Substitutions in a minibinder against PagL

The target is lipid A 3-O-deacylase (PagL) from Microbulbifer.

Target sequence: MKYLLSVFFLTCSMFASAAGDSNFSLGVGVDHAGLGAKYSINRGKDKYFGSLGWKGFSDQAGSVTGWGLGWEHLVSSDSHSLGTFLGLVEVDYAGDSAVRYHGVALLYNYYFSGFSESSFVLGAAIHAGASSYDGPYYDDNTTGATVKLAYQW

Starting binder: DKLALIPILVFNVMVLNYYISRLFRARRRIAASGGEDEELKKEAKELEKKIVETAIKIISNFTELLSQ

Structure prediction before any mutation:
């Protein structure tokens, strides 16, 4: 079983590298819509991406899936990027309910081996979002920050 | 067996982001109350401590993962 998972990861990494202009990453962060997957297309110093993930895991309120779209631009080197993300940015739990905040995030990512390479990624983001939830005790709007850890192939 | 570190890192990053989210909410509500909610101030200080502790765990786990 261990070797099968390793072979799948290596195979996926090889396919992404062979494509040359796209990447697939798994990780945690606002630009992964929580714990999730991020697929991106590179064009020069730009990366355009979509993400699908899970935000929060509560037996009482359940889990929330999210998605979004974004863009990153290389700055100063092949390893540093700044970008934006539009989508699900935050979830708050209220007993058996989940309050979803959709909005925008400003992203910084550091790619240990390079923007288009197979690489660990460390990052941070700040975000702002809004909710249509009409219940008591919850903000209509939110702001926040997150830390990101991911691996890109 | 460094593969076991990956789930631990993922979990700790999720926990860190949860505490950061709660800290931002607590601080907004303290400001909205004009600084009069001592219970929220106590919660914010506890969250700050948990954030530091979780960040140290993440740094330790990541350093171990990179060490071979």
């Amino acid at each position: 079983m261990k070797y099968l998972l390793s072979v799948f990861f290596l195979t996926c990494s090889m396919f992404a590298s062979a494509a040359g202009d796209s990447n697939f990453s798994l990780g945690v962060g606002v630009d992964h819509a929580g714990l999730g997957a991020k697929y991106s297309i590179n064009r020069g110093k730009d990366k355009y991406f979509g993400s699908l993930g899970w935000k929060g895991f509560s037996d009482q309120a359940g889990s929330v899936t999210g998605w979004g779209l974004g863009w990153e631009h290389l700055v100063s080197s092949d390893s540093h990027s700044l970008g934006t993300f539009l989508g699900l940015v935050e979830v708050d739990y209220a007993g058996d309910s989940a309050v979803r905040y959709h909005g925008v995030a400003l992203l910084y990512n550091y790619y240990f081996s390079g923007f288009s390479e197979s690489s660990f990624v460390l990052g941070a983001a700040i975000h702002a979002g809004a909710s249509s939830y009409d219940g008591p005790y919850y903000d209509d709007n939110t702001t926040g920050a997150t830390v990101k850890l991911a691996y890109q192939w | 067996d460094k593969l076991a570190l990956i789930p631990i890192l993922v979990f700790n990053v999720m926990v860190l982001n949860y505490y950061i989210s709660r800290l931002f909410r607590a601080r907004r509500r303290i400001a909205a109350s004009g600084g009069e909610d001592e219970e929220l101030k106590k919660e914010a200080k506890e969250l700050e401590k948990k954030i530091v502790e979780t960040a140290i765990k993440i740094i330790s786990n990541f350093t171990e993962l990179l060490s071979q």

All the structures and binding effects here come from computation, not from measurement.

1. Glu39→Asp, applied to the starting binder, yields about the same predicted affinity. This position in the binder's second helix makes no lasting contact with PagL as either acid. Elsewhere, binder Phe24 picks up target Thr143, and binder Met14 lets go of target Leu35 and Phe57. We keep the starting design.

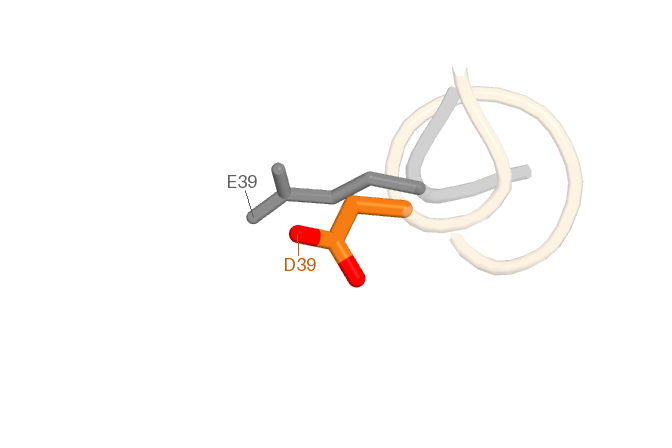
Glu39→Asp, with no target residue near enough to draw; close-ups show old side chains in gray, new ones in orange and target residues in blue. The close-ups each come from a single predicted structure, whose polar contacts are dashed; a bond that most other predictions lack is treated as absent in the text.

2. For Phe24→Tyr with Arg25→Tyr, the predicted outcome is a large loss of affinity. In the binder's first helix, Phe24 lies over target Gly144 and Ala145, while Arg25 forms salt bridges with target Glu90 and Asp92. The mutant cannot be placed reliably on PagL. It adds a hydroxyl to one side chain and strips the charge from the other, and either could be responsible.

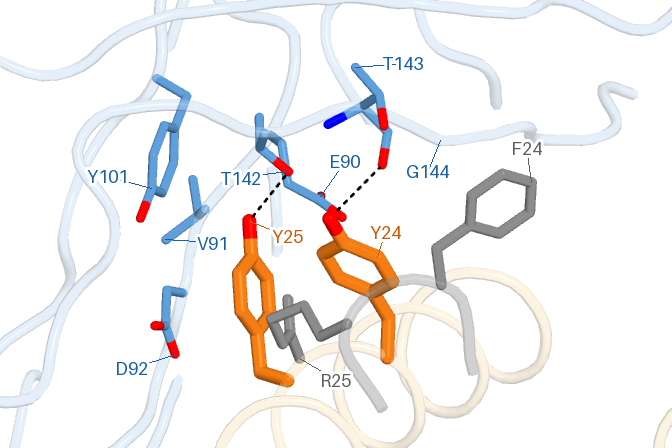
Phe24→Tyr and Arg25→Tyr, with target Glu90, Asp92 and Gly144 among the residues drawn.

3. Leu16→Glu, Asn17→Lys and Arg29→Leu together are expected to weaken the complex severely. All sit in the first helix: Leu16 touches target Val147, Asn17 rests against target Thr146 and hydrogen-bonds to the Val147 backbone, and Arg29 bonds to the backbone of target Tyr137. No dependable binding mode remains. Charges beside a hydrophobic valine could be costly, as could losing the hydrogen bonds, but we cannot separate these effects.

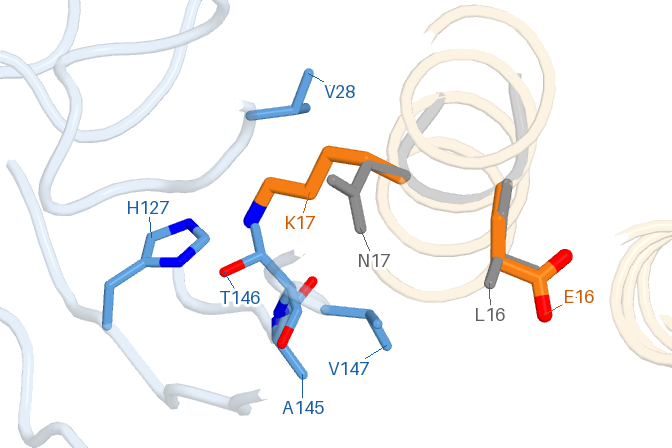
Leu16→Glu and Asn17→Lys, overlaid on the earlier design's pose near target Ala145, Thr146 and Val147.

4. Phe24→His, applied to the starting design, yields a far looser binder in the prediction. The phenyl ring covers target Gly144 and Ala145, but with histidine the binder finds no convincing position. Glycine and alanine leave a low, open patch on a strand, and I infer that it suits a nonpolar ring better than a polar one. That would fit the tyrosine mutant too.

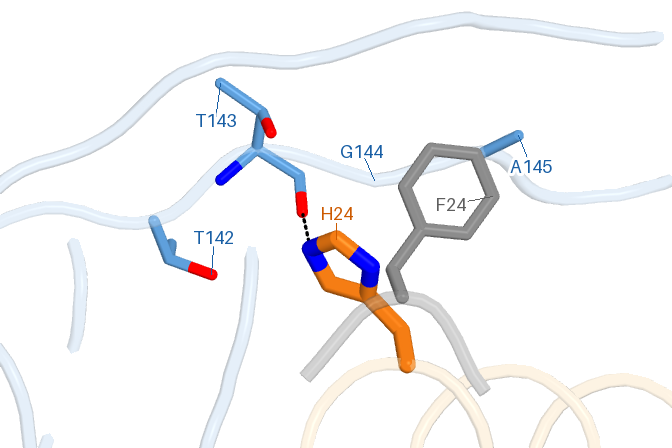
Phe24→His beside target Thr142, Thr143, Gly144 and Ala145.

5. For Asp1→Gly with Ile20→Arg, we get a large predicted drop in affinity. Binder Asp1 is at the chain's tip, without steady target contacts, whereas Ile20, in the first helix, sits against target Ala145. The mutant has no reliable placement. A long, charged arginine seems ill suited to that small hydrophobic contact, although this pair alone cannot establish the cause.

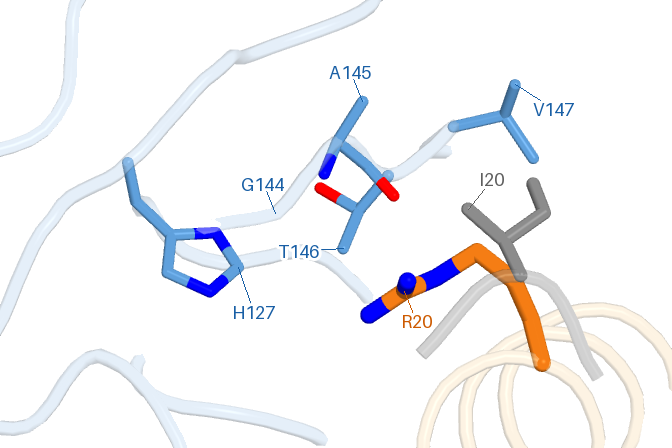
Ile20→Arg near target His127 and the stretch from Gly144 to Val147.

6. Asp1→Gly alone is expected to leave the complex essentially unchanged. Neither residue holds on to PagL, which points to Ile20→Arg as the source of the previous loss. The starting design stays.

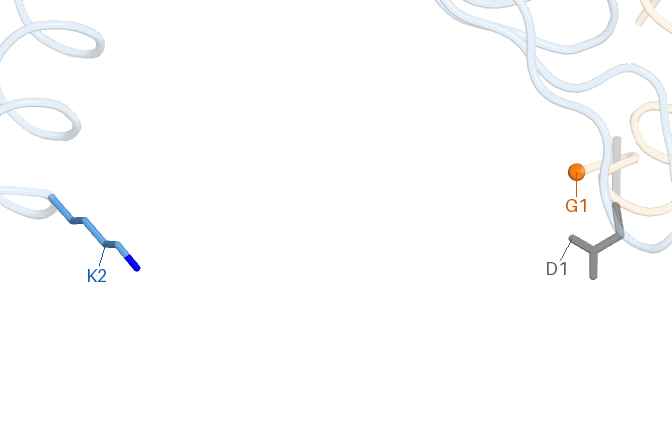
Asp1→Gly, with target Lys2.

7. Ser33→Ala and Lys45→Glu, applied together, yield a tighter predicted binder. Position 33 is in the first helix and position 45 in the second, and neither engages the target before or after. Binder Leu66 does gain a contact with target Phe112. Alanine favors helices more than serine does, so the effect may come through the binder's own fold, but the contacts do not single out either substitution. We carry both forward as the best design so far.

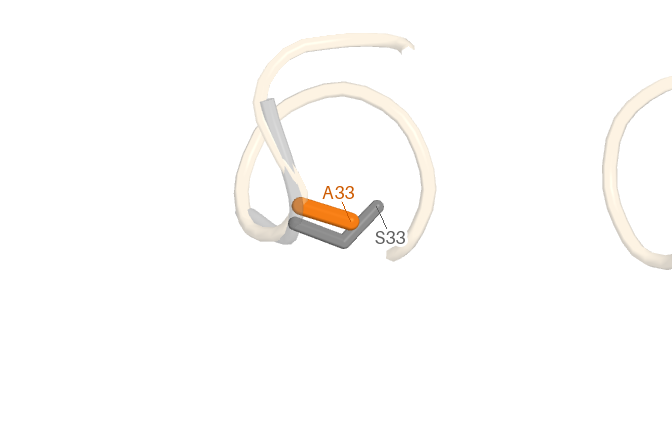
Ser33→Ala, with no target residue within drawing range.

8. For Glu39→Asp in this new background, the prediction is no appreciable change in affinity. The shorter acid again stays clear of PagL. Binder Leu66 loses touch with target Phe112, suggesting that this contact matters little by itself. We keep Glu39.

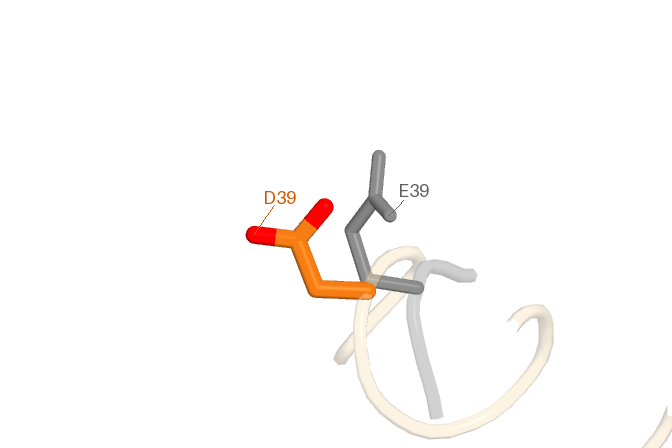
Glu39→Asp, with no target residue nearby.

9. Asn17→Val with Leu66→Met is expected to weaken the complex greatly. Binder Asn17 hydrogen-bonds to the backbone of target Val147, and Leu66, near the end of the second helix, meets target Phe112 and Phe120. The mutant's position on PagL becomes uncertain. Valine's side chain cannot make that hydrogen bond, and both mutants that replace Asn17 fare badly, but each carries other substitutions, so Met66 may share the blame.

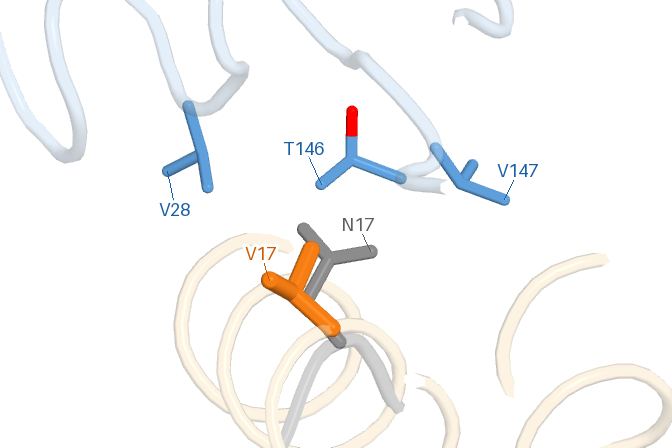
Asn17→Val, overlaid on the earlier design's pose beside target Val28, Thr146 and Val147.

10. Ser21→Ile, applied to the best design so far, yields a binder predicted to hold more tightly. In the first helix, serine hydrogen-bonds to target Glu90; isoleucine gives that up and nestles against both Glu90 and target Thr146. Binder Leu66 also leaves target Phe112. Covering the carbon atoms of glutamate and threonine appears to be worth more here than the serine's hydrogen bond. Ile21 joins the best design so far.

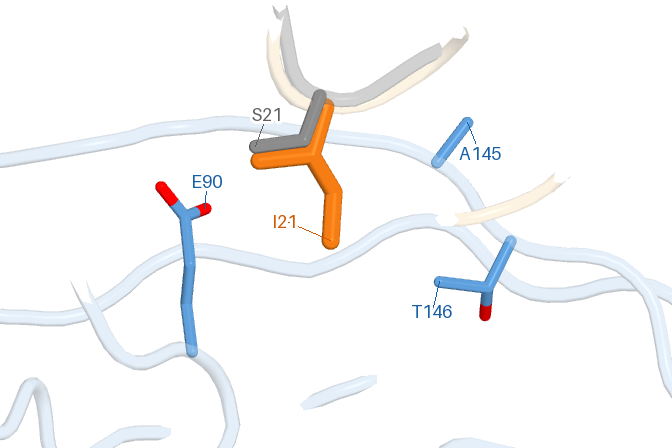
Ser21→Ile with target Glu90, Ala145 and Thr146.

11. For Leu66→Gln, the predicted outcome is a loss of affinity. The binder's leucine leans on target Phe120, while glutamine only grazes target Phe112. Binder Phe62 also loses target Phe120 and Leu149, and binder Leu16 loses target Val147. A new salt bridge from binder Arg29 to target Asp139 does not compensate. A polar amide probably fits this aromatic patch less well than leucine, which we keep.

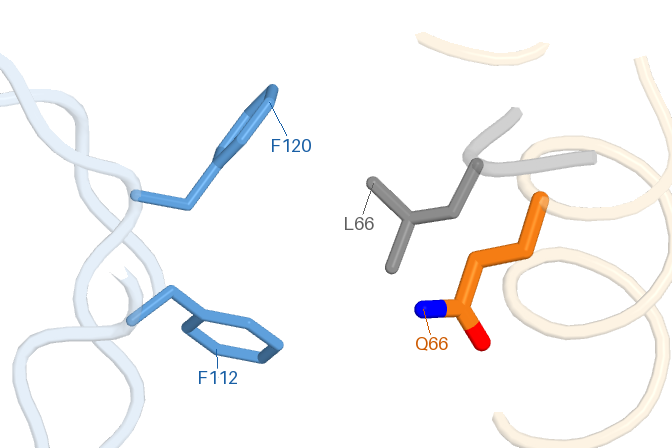
Leu66→Gln with target Phe112 and Phe120.

12. Ile20→Met is expected to weaken the complex sharply. Both binder side chains touch target Ala145, so the contacts do not explain the loss. My inference is that the shape of isoleucine matters, and a flexible, unbranched hydrophobe cannot stand in for it.

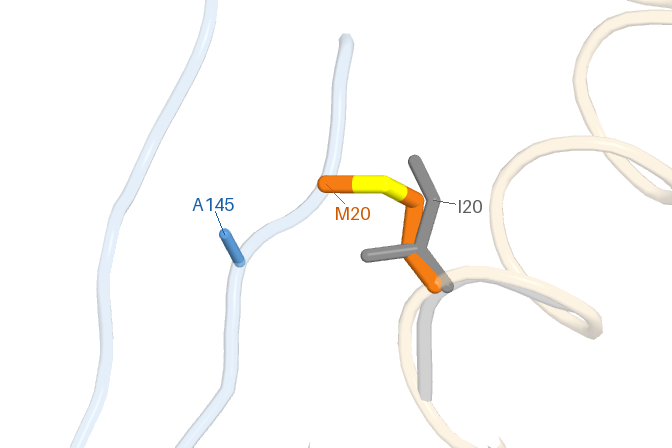
Ile20→Met against target Ala145.

13. Leu9→Met, Ile20→Val and Phe62→Trp, applied together, yield a much looser predicted binder. In the first helix, Met9 retains target Leu149 and Val20 retains target Ala145. In the second, Trp62 keeps target Phe112 but loses Phe120 and Leu149. Binder Leu65 and Leu66 also leave target Phe120, and binder Ile21 leaves target Thr146, though binder Val13 gains target Val147. The bulkier tryptophan may disrupt the hydrophobic cluster, but the smaller valine or the methionine could also contribute.

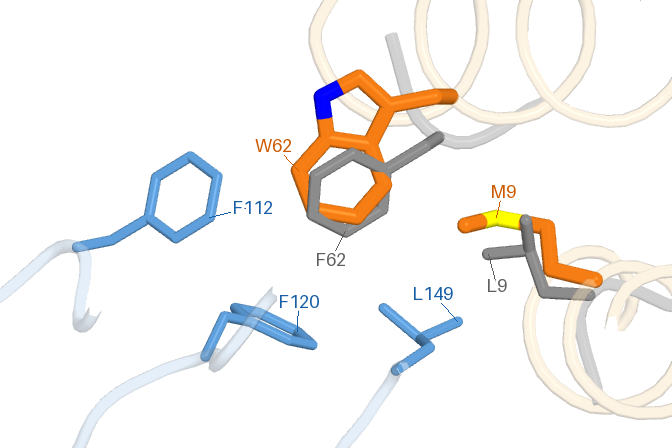
Leu9→Met and Phe62→Trp with target Phe112, Phe120 and Leu149.

14. For Asp1→Gly, now in the best design so far, predicted affinity stays about level. The binder's tip still makes no sustained contact with PagL, and we keep the aspartate.

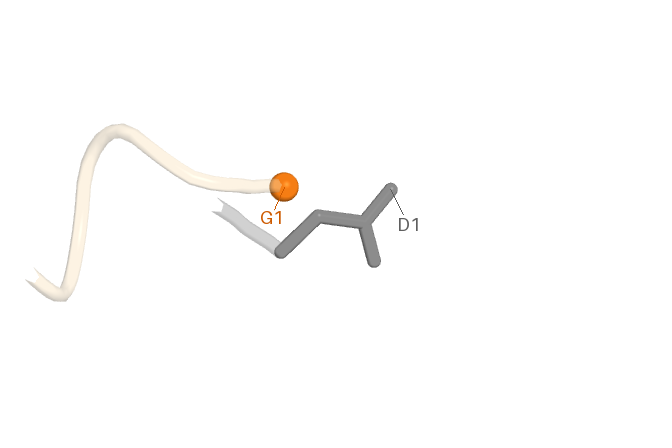
Asp1→Gly, with no target residue close enough to show.

15. Ile8→Ser, Ile30→Leu and Ile58→Ala together are expected to strengthen the complex. Positions 8 and 30 are in the first helix and 58 is in the second; none has a steady target contact in either form. Binder Arg29 gains a salt bridge to target Asp139, while binder Arg25 loses a hydrogen bond to the backbone of target Val91. That bridge also appears in the weaker Leu66→Gln mutant, so the contacts offer no clear explanation, and no single substitution earns the credit. All three enter the best design so far.

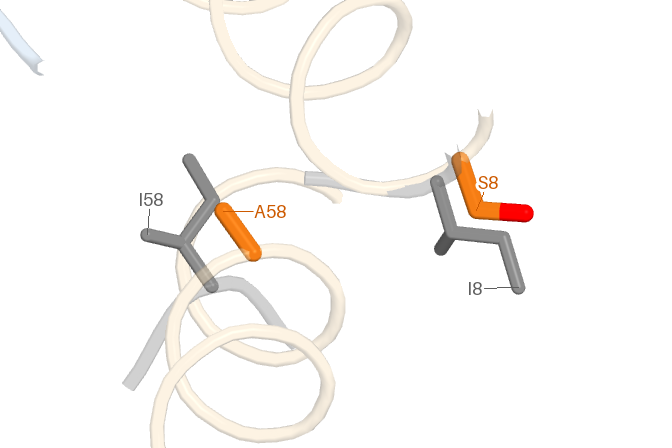
Ile8→Ser and Ile58→Ala, with no target residue in range.

16. Phe62→Tyr, applied to this design, yields a far looser binder by prediction. The binder's phenylalanine sits among target Phe112, Phe120, Leu122 and Leu149. Tyrosine merely brushes the two phenylalanines, and binder Leu66 loses target Phe120. This hydrophobic site seems to accommodate a plain phenyl ring but not a larger, more polar one, consistent with the tryptophan mutant. We keep Phe62.

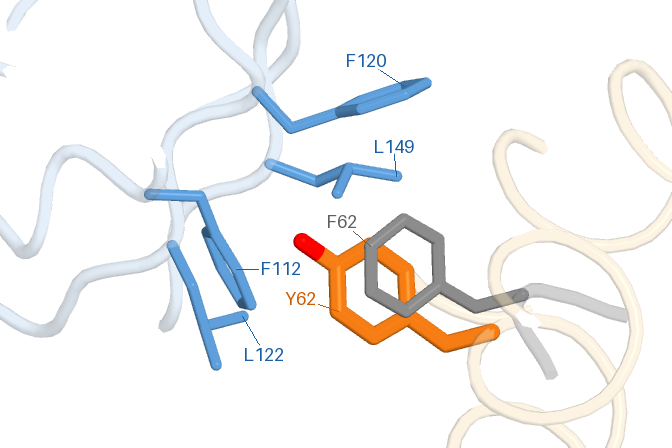
Phe62→Tyr with target Phe112, Phe120, Leu122 and Leu149.

17. For Lys42→Glu, the computed outcome is little change in affinity. This second-helix position does not engage PagL with either charge, which probably explains its tolerance. Lys42 stays.

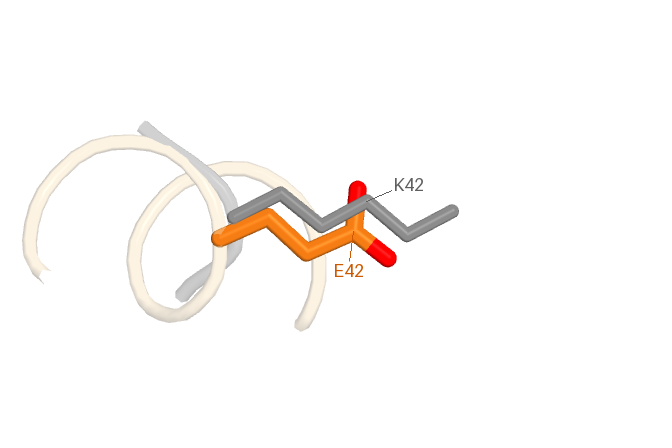
Lys42→Glu, with no target residue near enough to appear.

18. Leu3→Pro is expected to leave the complex much as it is. Neither residue makes a lasting target contact. Proline usually disrupts helices, but it is often tolerated in the opening turn, where this position sits. We keep Leu3.

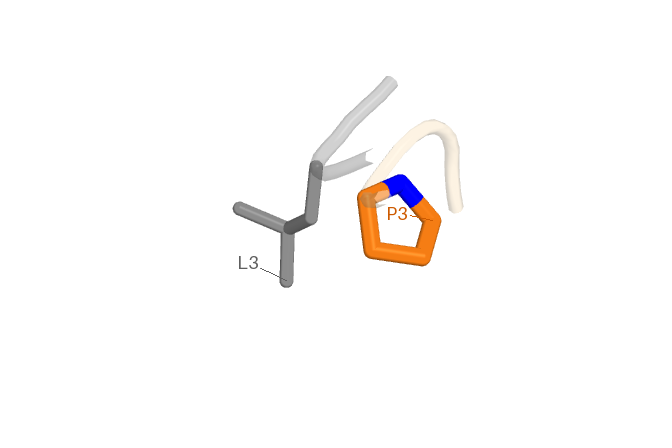
Leu3→Pro, with no neighboring target residue drawn.

The best design overall is therefore mutant 15, which carries Ile8→Ser, Ser21→Ile, Ile30→Leu, Ser33→Ala, Lys45→Glu and Ile58→Ala. It is predicted to bind far better than the starting design, with a confidently modelled interface.

Final binder: DKLALIPSLVFNVMVLNYYIIRLFRARRRLAAAGGEDEELKKEAEELEKKIVETAIKAISNFTELLSQ

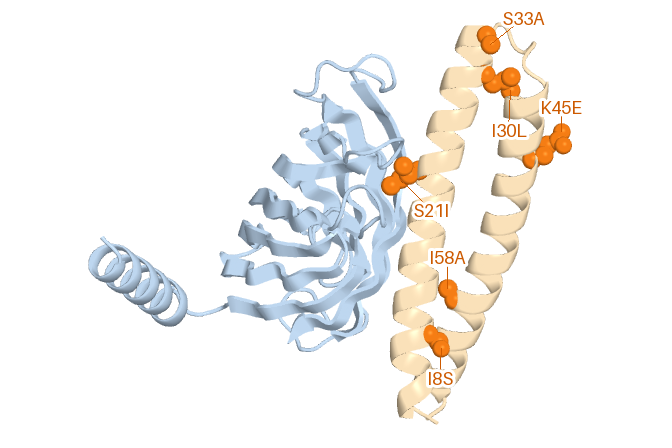
The whole final complex, with the target in pale blue, the binder in pale orange and the side chains that differ from the start as orange spheres.

So what does PagL want from a binder? The predictions favor a largely hydrophobic first helix laid against its strands. Binder Leu9, Val10, Val13, Met14 and Leu16 cover target Val28, Leu35, Trp54, Val147 and Leu149. Binder Asn17 supplies a hydrogen bond to the Val147 backbone. Further along, the predictions favor isoleucine at 20 against target Ala145, isoleucine over serine at 21 against target Glu90 and Thr146, and phenylalanine at 24 over target Gly144 and Ala145.

Next comes an acidic patch, where binder Arg25, Arg28 and Arg29 pair with target Glu90, Asp92 and Asp139, although none of these arginines is tested alone. On the second helix, the predictions favor phenylalanine at 62 in the cluster of target Phe112, Phe120, Leu122 and Leu149, with binder Leu65 and Leu66 against Phe120.

They argue against arginine or methionine at binder position 20, histidine at 24, tyrosine at 62 and glutamine at 66, and less directly against replacing Asn17. Positions away from the interface leave more freedom and can even improve predicted binding, but at the hydrophobic contacts a similar side chain is not necessarily a safe replacement.